Researcher: The target is a DUF4440 domain-containing protein.

Target sequence: METDNDKLQVLEVTRQLTLLLMIYKNVVEMNKILDPSFTLTHITGYVQSKEEWFSDIESERMKYYSCTEIKASVKIDGDKAIFVGQNLLDAQIWGTRNNWRLQQTMHLEKRNGKWIILKSVATTF

Starting binder: SGALKRRIVAALRERPDILPELEEIADEIEAAEDDAQIGRRLDDFVRAIDAAYDRGEITEHDHQTLQLVLIKLMAELKAQMREKAEQEAAAQ

A model of the two together, with the target as the first chain:
């Protein structure tokens, strides 16, 4: 019941990030759902701060055109959650554009009734 | 540093899908004087493999494989440039 509602809320915020905000380059709204110390670990293993990632988005060194979700799962543990999504992501990554097969593992924490994303780790699948 | 440049050049020269353009770009990276020049040459590699793919000279699979190699090398270069910039700021 409450855990099922929490799973839906985690899915909503992670999908808002990947399926909407990243595609529309909305870093202002992204900043509202990301932790102040959020990091993105790229498929290369390179860890970007939130500020560096937003800079790459704004300069279009990273640009997201579309995202097709293949699979998504959520595990809730109290006020913590782990989201795993597998997507086909049409994106430009530092000048290279392709339809990438990316698994995104996000760690979240519930704060004041809202789920905040602490970090995202990308791997291939 | 010179170690990263040598590693980039070696990685590109050992690619199974060596194209004449790739060898020329690797030579240009070897001659590069700073990290910004290396970065511009890696962008040239992106364009070269895109052109080879568009001409049908490499498969879709090989195209994406080479792109993953190139973005990994770009990530290593970004990390070095960030480290140098942080060291320069701390010295001021």
């Amino acid at each position: 019941m409450e855990t099922d509602n929490d799973k839906l809320q985690v899915l909503e915020v992670t999908r808002q990030l990947t399926l909407l905000l990243m595609i529309y380059k909305n870093v202002v709204e992204m900043n509202k759902i990301l932790d102040p110390s959020f990091t993105l670990t790229h498929i290369t293993g390179y860890v970007q701060s939130k500020e560096e990632w937003f800079s790459d988005i704004e300069s279009e060194r990273m640009k997201y055109y579309s995202c097709t979700e293949i699979k998504a799962s959520v595990k809730i543990d109290g006020d913590k959650a782990i989201f795993v999504g597998q997507n086909l992501l049409d994106a430009q990554i530092w000048g290279t554009r392709n339809n990438w097969r990316l698994q995104q593992t996000m760690h979240l924490e519930k704060r004041n009734g809202k789920w905040i994303i602490l970090k995202s780790v990308a791997t291939t699948f | 540093s010179g170690a990263l440049k040598r590693r980039i050049v070696a990685a590109l020269r050992e690619r199974p899908d060596i194209l004449p353009e790739l060898e020329e770009i690797a030579d240009e990276i070897e001659a590069a004087e700073d990290d910004a020049q290396i970065g511009r040459r890696l962008d040239d590699f992106v364009r070269a493999i895109d052109a080879a793919y568009d001409r049908g000279e490499i498969t879709e699979h090989d195209h994406q494989t080479l792109q993953l190699v190139l973005i990994k090398l770009m990530a290593e270069l970004k990390a070095q440039m960030r480290e140098k910039a942080e060291q320069e700021a701390a010295a001021q």

Modeller: All structures and binding outcomes here are computed predictions, with no experiments behind them.

Researcher: What happens with leucine 68 to alanine, in the binder's helix 4?

Modeller: Predicted binding is much weaker. Leu68 rests against the target's Trp100, and with alanine no reliable complex emerges. A methyl group is probably too short to cover that aromatic ring.

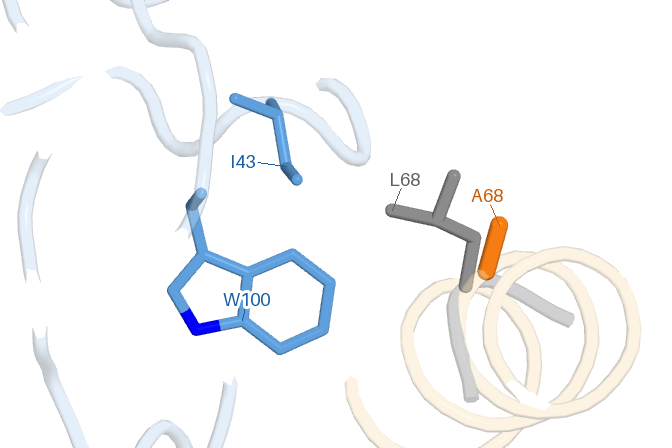
Leucine 68 to alanine, overlaid on the earlier pose, with the old side chain gray, the new one orange and target Ile43 and Trp100 blue. These views use one predicted model apiece and draw its polar contacts as dashes; the discussion ignores those that don't recur across predictions.

Researcher: And arginine 82 to isoleucine, further along that helix?

Modeller: It is strongly disfavored by the calculation. Arg82 lies against the target's Tyr46, hydrogen-bonds to the Val47 backbone and forms a salt bridge with Glu52. Isoleucine can make neither polar interaction, and the binder's placement becomes uncertain.

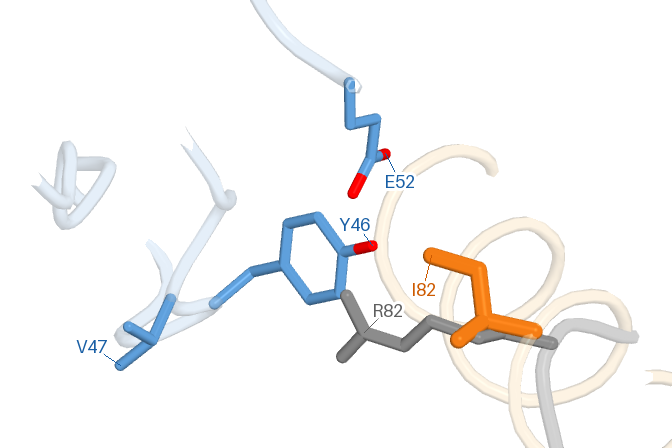
Arginine 82 to isoleucine, with target Tyr46, Val47 and Glu52.

Researcher: What about alanine 75 to isoleucine, also in helix 4?

Modeller: That gives a far poorer predicted binder, without a dependable pose. Ala75 nestles among the target's Thr44, Tyr46 and Trp94, where a bulky, branched side chain probably cannot fit.

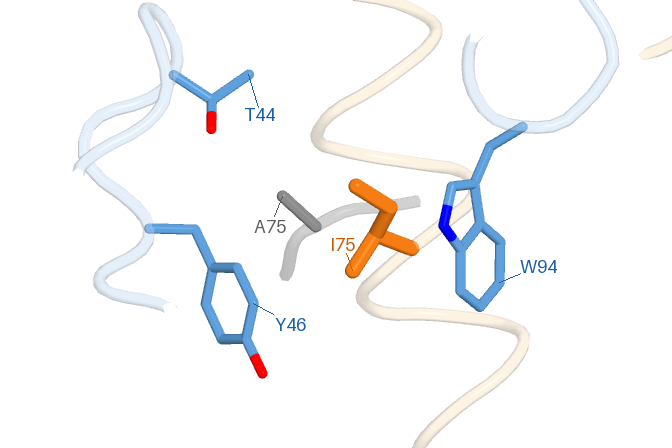
Alanine 75 to isoleucine, with target Thr44, Tyr46 and Trp94.

Researcher: How does histidine 63 to lysine fare, earlier in helix 4?

Modeller: Predicted binding is stronger, and this becomes the parent, the design that further mutations build on. His63 has no stable target contact, and lysine only grazes the target's Arg97 and Asn98. Binder Val46 gains contact with target Gly95, and binder Leu70 with target Thr96. Meanwhile, binder Gln64 loses its hydrogen bond to Asn98, and binder Ile71 leaves target Ile93. These mixed shifts offer no clear explanation.

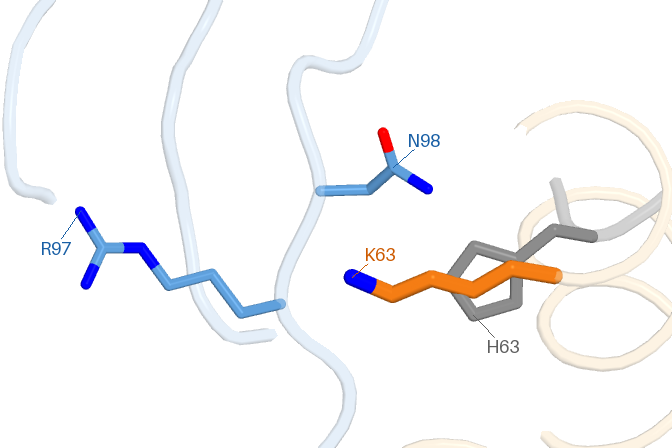
Histidine 63 to lysine, with target Arg97 and Asn98.

Researcher: Next is glutamine 67 to alanine, a turn along.

Modeller: The calculation disfavors it. Gln67 sits against the target's Thr96 and hydrogen-bonds to Asn98 and the Arg97 backbone. Alanine has no amide to make those bonds, which likely explains the drop. It only brushes this strand, and binder Ile71 also loses Thr96.

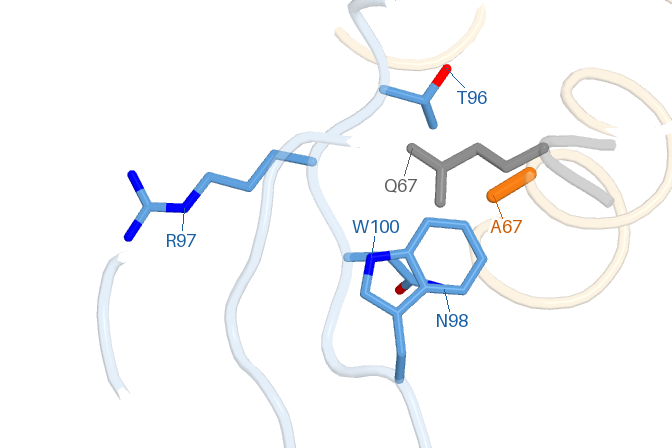
Glutamine 67 to alanine, with target Thr96, Arg97, Asn98 and Trp100.

Researcher: What does methionine 74 to tryptophan do in helix 4?

Modeller: Predicted binding is about the same, so the parent stays. Both side chains lean on the target's Trp94. Binder Ile71 trades target Thr44 and Thr96 for Ile93 and Trp94, apparently an even exchange.

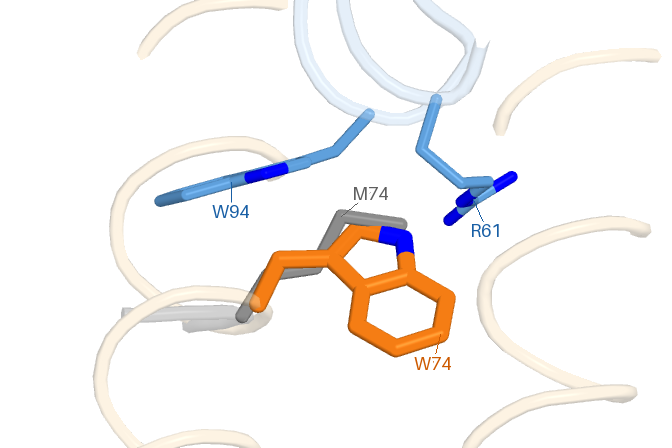
Methionine 74 to tryptophan, with target Arg61 and Trp94.

Researcher: And valine 46 to tyrosine, in the binder's helix 3?

Modeller: It is a much poorer predicted binder, with no trustworthy pose. Val46 fits against the target's Gly95 and Thr96. Packing beside a glycine means approaching the backbone closely, probably leaving no room for a ring.

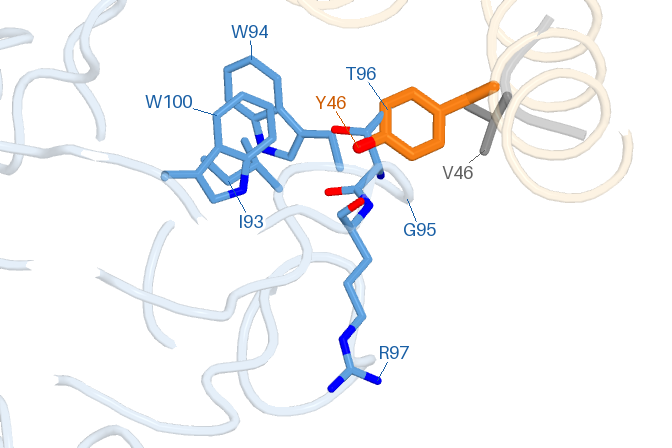
Valine 46 to tyrosine, overlaid on the earlier pose, with target Trp94, Gly95 and Thr96 among the residues drawn.

Researcher: What comes of leucine 68 to arginine?

Modeller: Predicted binding is far weaker, and the complex is no longer reliably placed. Arginine can stack on tryptophan, but here its length and charge seem a poor substitute for leucine's compact fit against target Trp100.

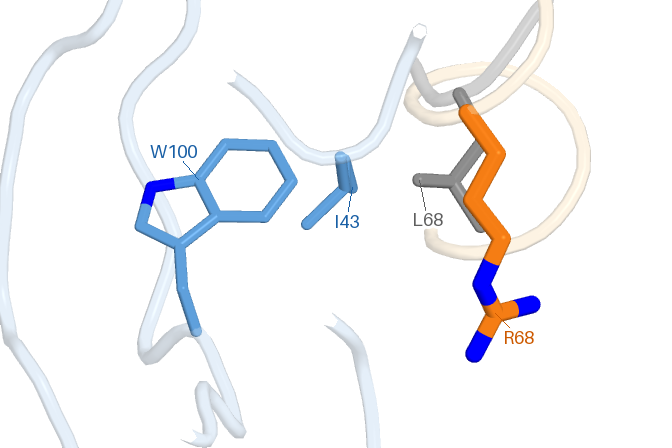
Leucine 68 to arginine, with target Ile43 and Trp100.

Researcher: How about leucine 70 to alanine, nearby in helix 4?

Modeller: This is a better predicted binder and becomes the parent. Alanine gives up leucine's contact with target Thr96, while binder Ile71 gains packing against target Ile93 and Trp94. Trimming the side chain may let the helix settle closer, although Ile71 gains the same partners with tryptophan 74 to no benefit.

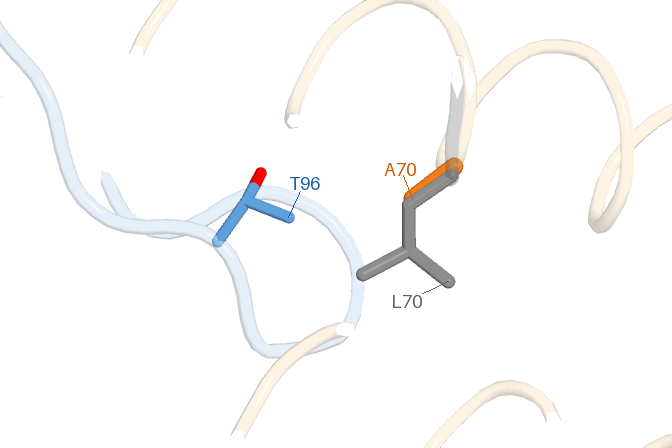
Leucine 70 to alanine, with target Thr96.

Researcher: And leucine 68 to glutamine?

Modeller: The calculation strongly disfavors it and finds no convincing pose. Glutamine is close to leucine in size but polar, suggesting that target Trp100 needs a hydrophobic partner here.

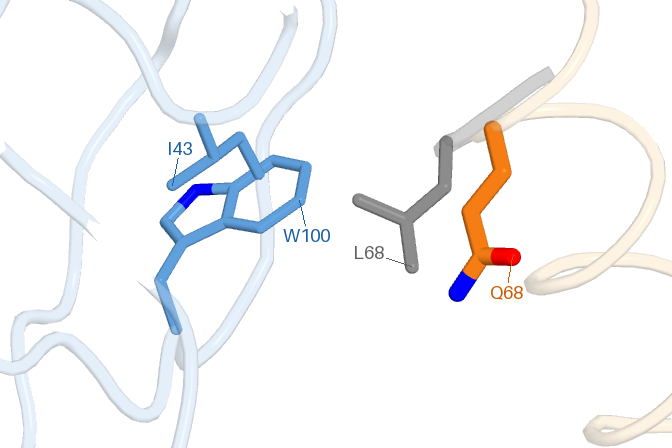
Leucine 68 to glutamine, with target Ile43 and Trp100.

Researcher: What follows from arginine 82 to glutamine?

Modeller: Predicted binding is much weaker. Shorter and uncharged, glutamine only skims the target's Tyr46 and Glu52, losing the salt bridge and the bond to the Val47 backbone. Polarity alone appears insufficient.

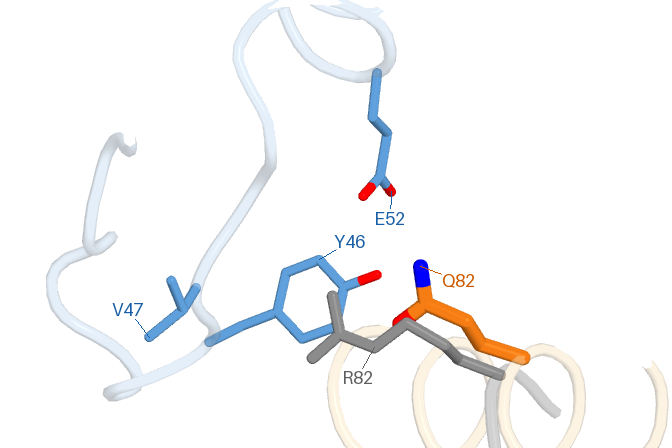
Arginine 82 to glutamine, with target Tyr46, Val47 and Glu52.

Researcher: And arginine 82 to valine?

Modeller: It is a poorer predicted binder. Valine keeps only a faint touch on target Tyr46, and binder Ala75 loses target Thr44. Every replacement lacks arginine's reach and charge, but the contacts don't explain why valine costs less than the others.

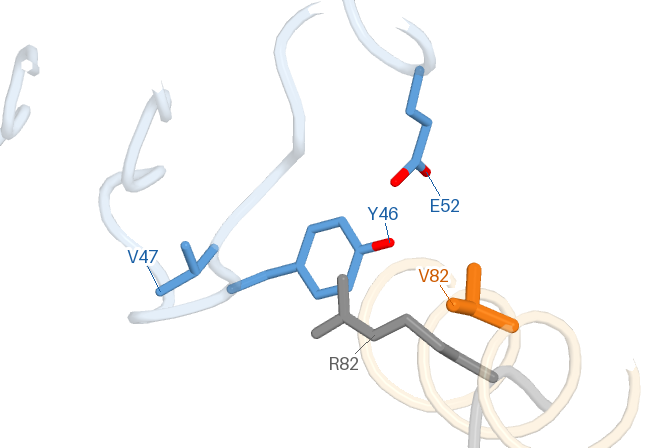
Arginine 82 to valine, with target Tyr46, Val47 and Glu52.

Researcher: What does aspartate 43 to glutamine do in helix 3?

Modeller: Predicted binding is essentially unchanged, and the parent stays. A salt bridge with target Arg61 gives way to a hydrogen bond with the target's Trp94 backbone, while binder Lys78 ends up near the like-charged Arg61. The bridge seems replaceable.

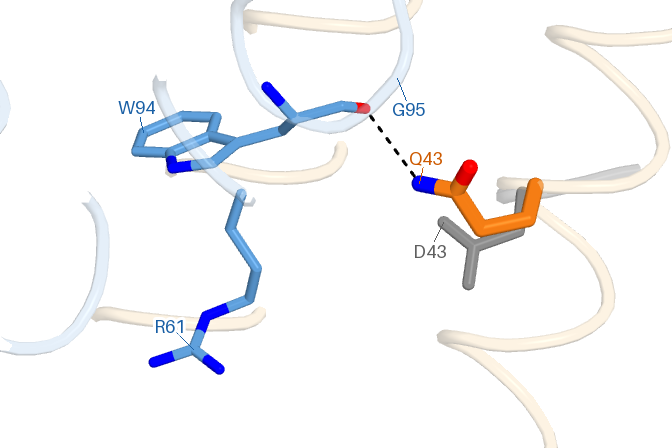
Aspartate 43 to glutamine, with target Arg61, Trp94 and Gly95.

Researcher: This step combines methionine 74 to tryptophan with alanine 75 to serine. How does it fare?

Modeller: The pair is favored by the calculation, and both mutations join the parent. Trp74 keeps methionine's contact with target Trp94. Ser75 loses alanine's contact with that ring but stays against target Tyr46 and hydrogen-bonds to Thr44, plausibly because it adds a hydroxyl with little bulk. Binder Lys78 gains a salt bridge with target Asp56, while binder Ile71 loses target Thr96. Tryptophan alone is neutral on an earlier parent, but serine is never tried alone, so neither can take sole credit.

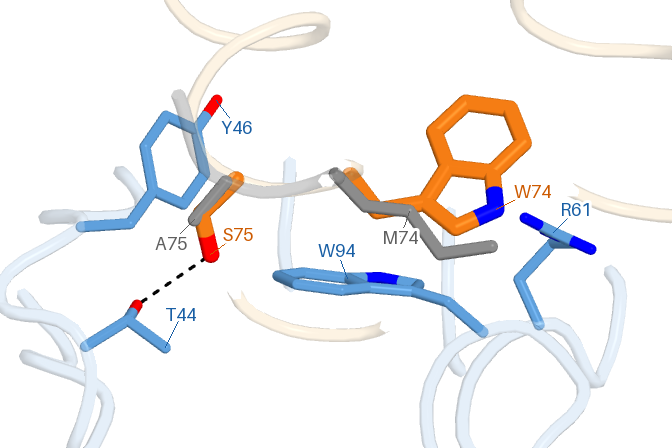
Methionine 74 to tryptophan and alanine 75 to serine, with target Thr44, Tyr46, Arg61 and Trp94.

Researcher: What about leucine 68 to valine?

Modeller: Predicted binding is weaker. Valine only lightly meets the target's Ile43, Thr44 and Trp100. Binder Ile71 picks up Thr44, but binder Gln64 loses its packing against target Asn98. Valine's hydrophobic bulk may preserve the pose, yet it seems too short to replace leucine.

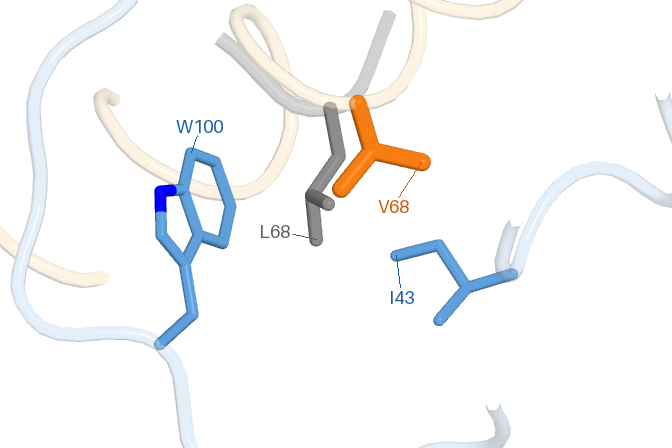
Leucine 68 to valine, with target Ile43 and Trp100.

Researcher: And valine 9 to alanine, in helix 1?

Modeller: The calculation is about indifferent, so the parent keeps valine. Neither residue makes a lasting contact with the target.

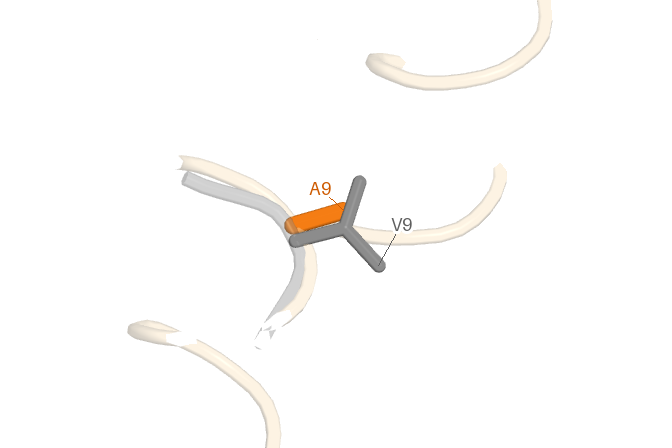
Valine 9 to alanine, with no target residue near enough to draw.

Researcher: How does arginine 47 to aspartate, in helix 3, do together with glutamine 67 to alanine?

Modeller: They make a poorer predicted binder. Binder position 47 has no stable target contact either way. Ala67 touches target Asn98 but loses glutamine's hydrogen bonds and its packing against Thr96 and Trp100. Binder Gln64 also lets go of Asn98 and Trp100, though binder Ile71 gains target Ile43 and Thr44. Alanine 67 is disfavored alone on an earlier parent, making it the likelier cause.

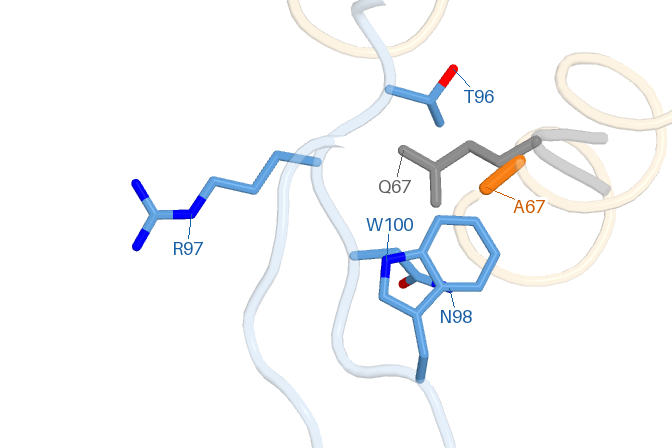
Glutamine 67 to alanine, with target Thr96, Arg97, Asn98 and Trp100.

Researcher: What happens with lysine 72 to methionine, in helix 4?

Modeller: Predicted binding is far weaker, with no dependable pose. Lys72 lies against the target's Thr44. Methionine has similar reach, so the lost charge may matter, but that contact alone doesn't explain so large a drop.

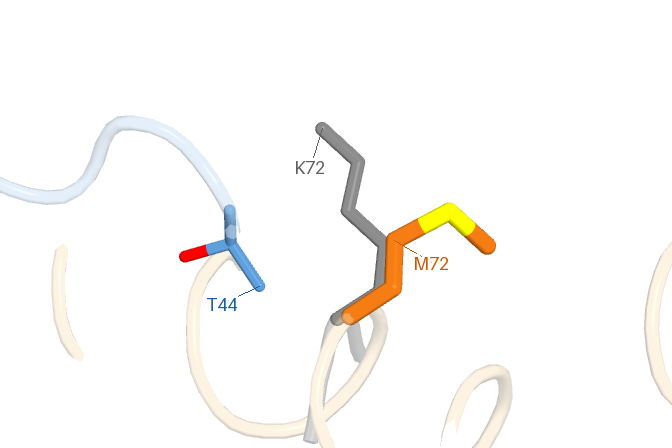
Lysine 72 to methionine, with target Thr44.

Researcher: And glutamate 23 to arginine, in helix 2?

Modeller: Predicted binding is much the same, and the parent stands. Neither side chain engages the target, which probably explains why reversing the charge matters little.

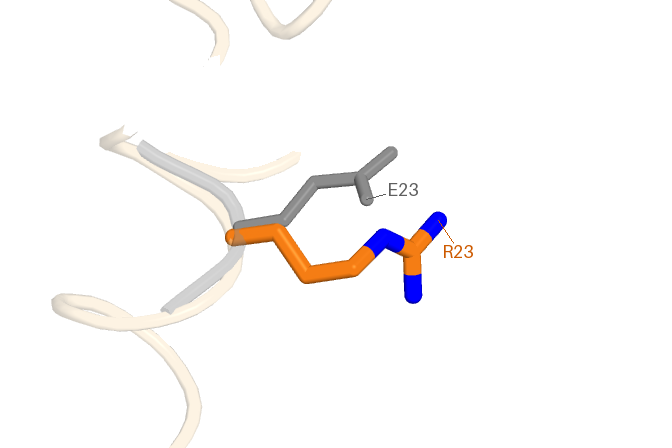
Glutamate 23 to arginine, with no target residue near enough to draw.

Researcher: Which design comes out best overall?

Modeller: The one carrying Lys63, Ala70, Trp74 and Ser75. It is a far better predicted binder than the start, with a confidently modelled interface.

Its sequence is: SGALKRRIVAALRERPDILPELEEIADEIEAAEDDAQIGRRLDDFVRAIDAAYDRGEITEHDKQTLQLVAIKLWSELKAQMREKAEQEAAAQ

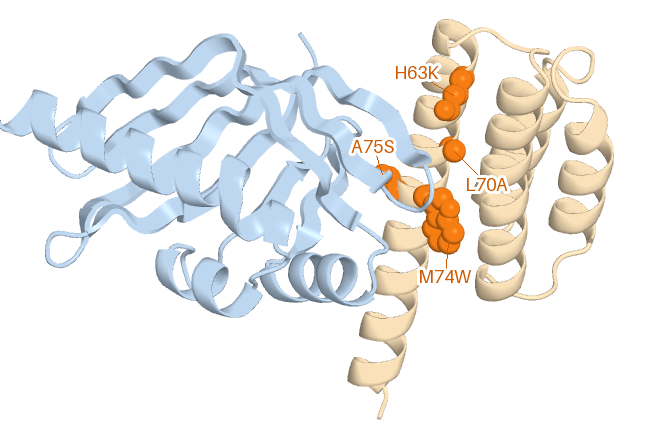
The final complex, with the target pale blue, the binder pale orange and the changed side chains as orange spheres.

Researcher: So what does this target want from a binder?

Modeller: The predictions favor an interface carried mainly by helix 4. At one end, binder Gln64 and Gln67 offer amides to the target strand around Asn98, and Leu68 supplies a hydrophobic fit against target Trp100. In the middle, binder Ile71 and Trp74 cover target Trp94, while Lys72 and a small residue at 75 meet target Thr44. At the other end, binder Ala79 sits against target Tyr46, and the long, positive Lys78 and Arg82 reach the acidic patch of target Glu52 and Asp56. Positions 64, 71, 78 and 79 are never mutated, so their roles rest on modelled contacts alone.

The calculation also favors lysine at binder position 63, alanine at 70, and serine at 75 paired with tryptophan at 74. It argues against bulk at 46 or 75, shorter or polar replacements for Leu68, removing the amide at 67, and giving up Lys72 or Arg82.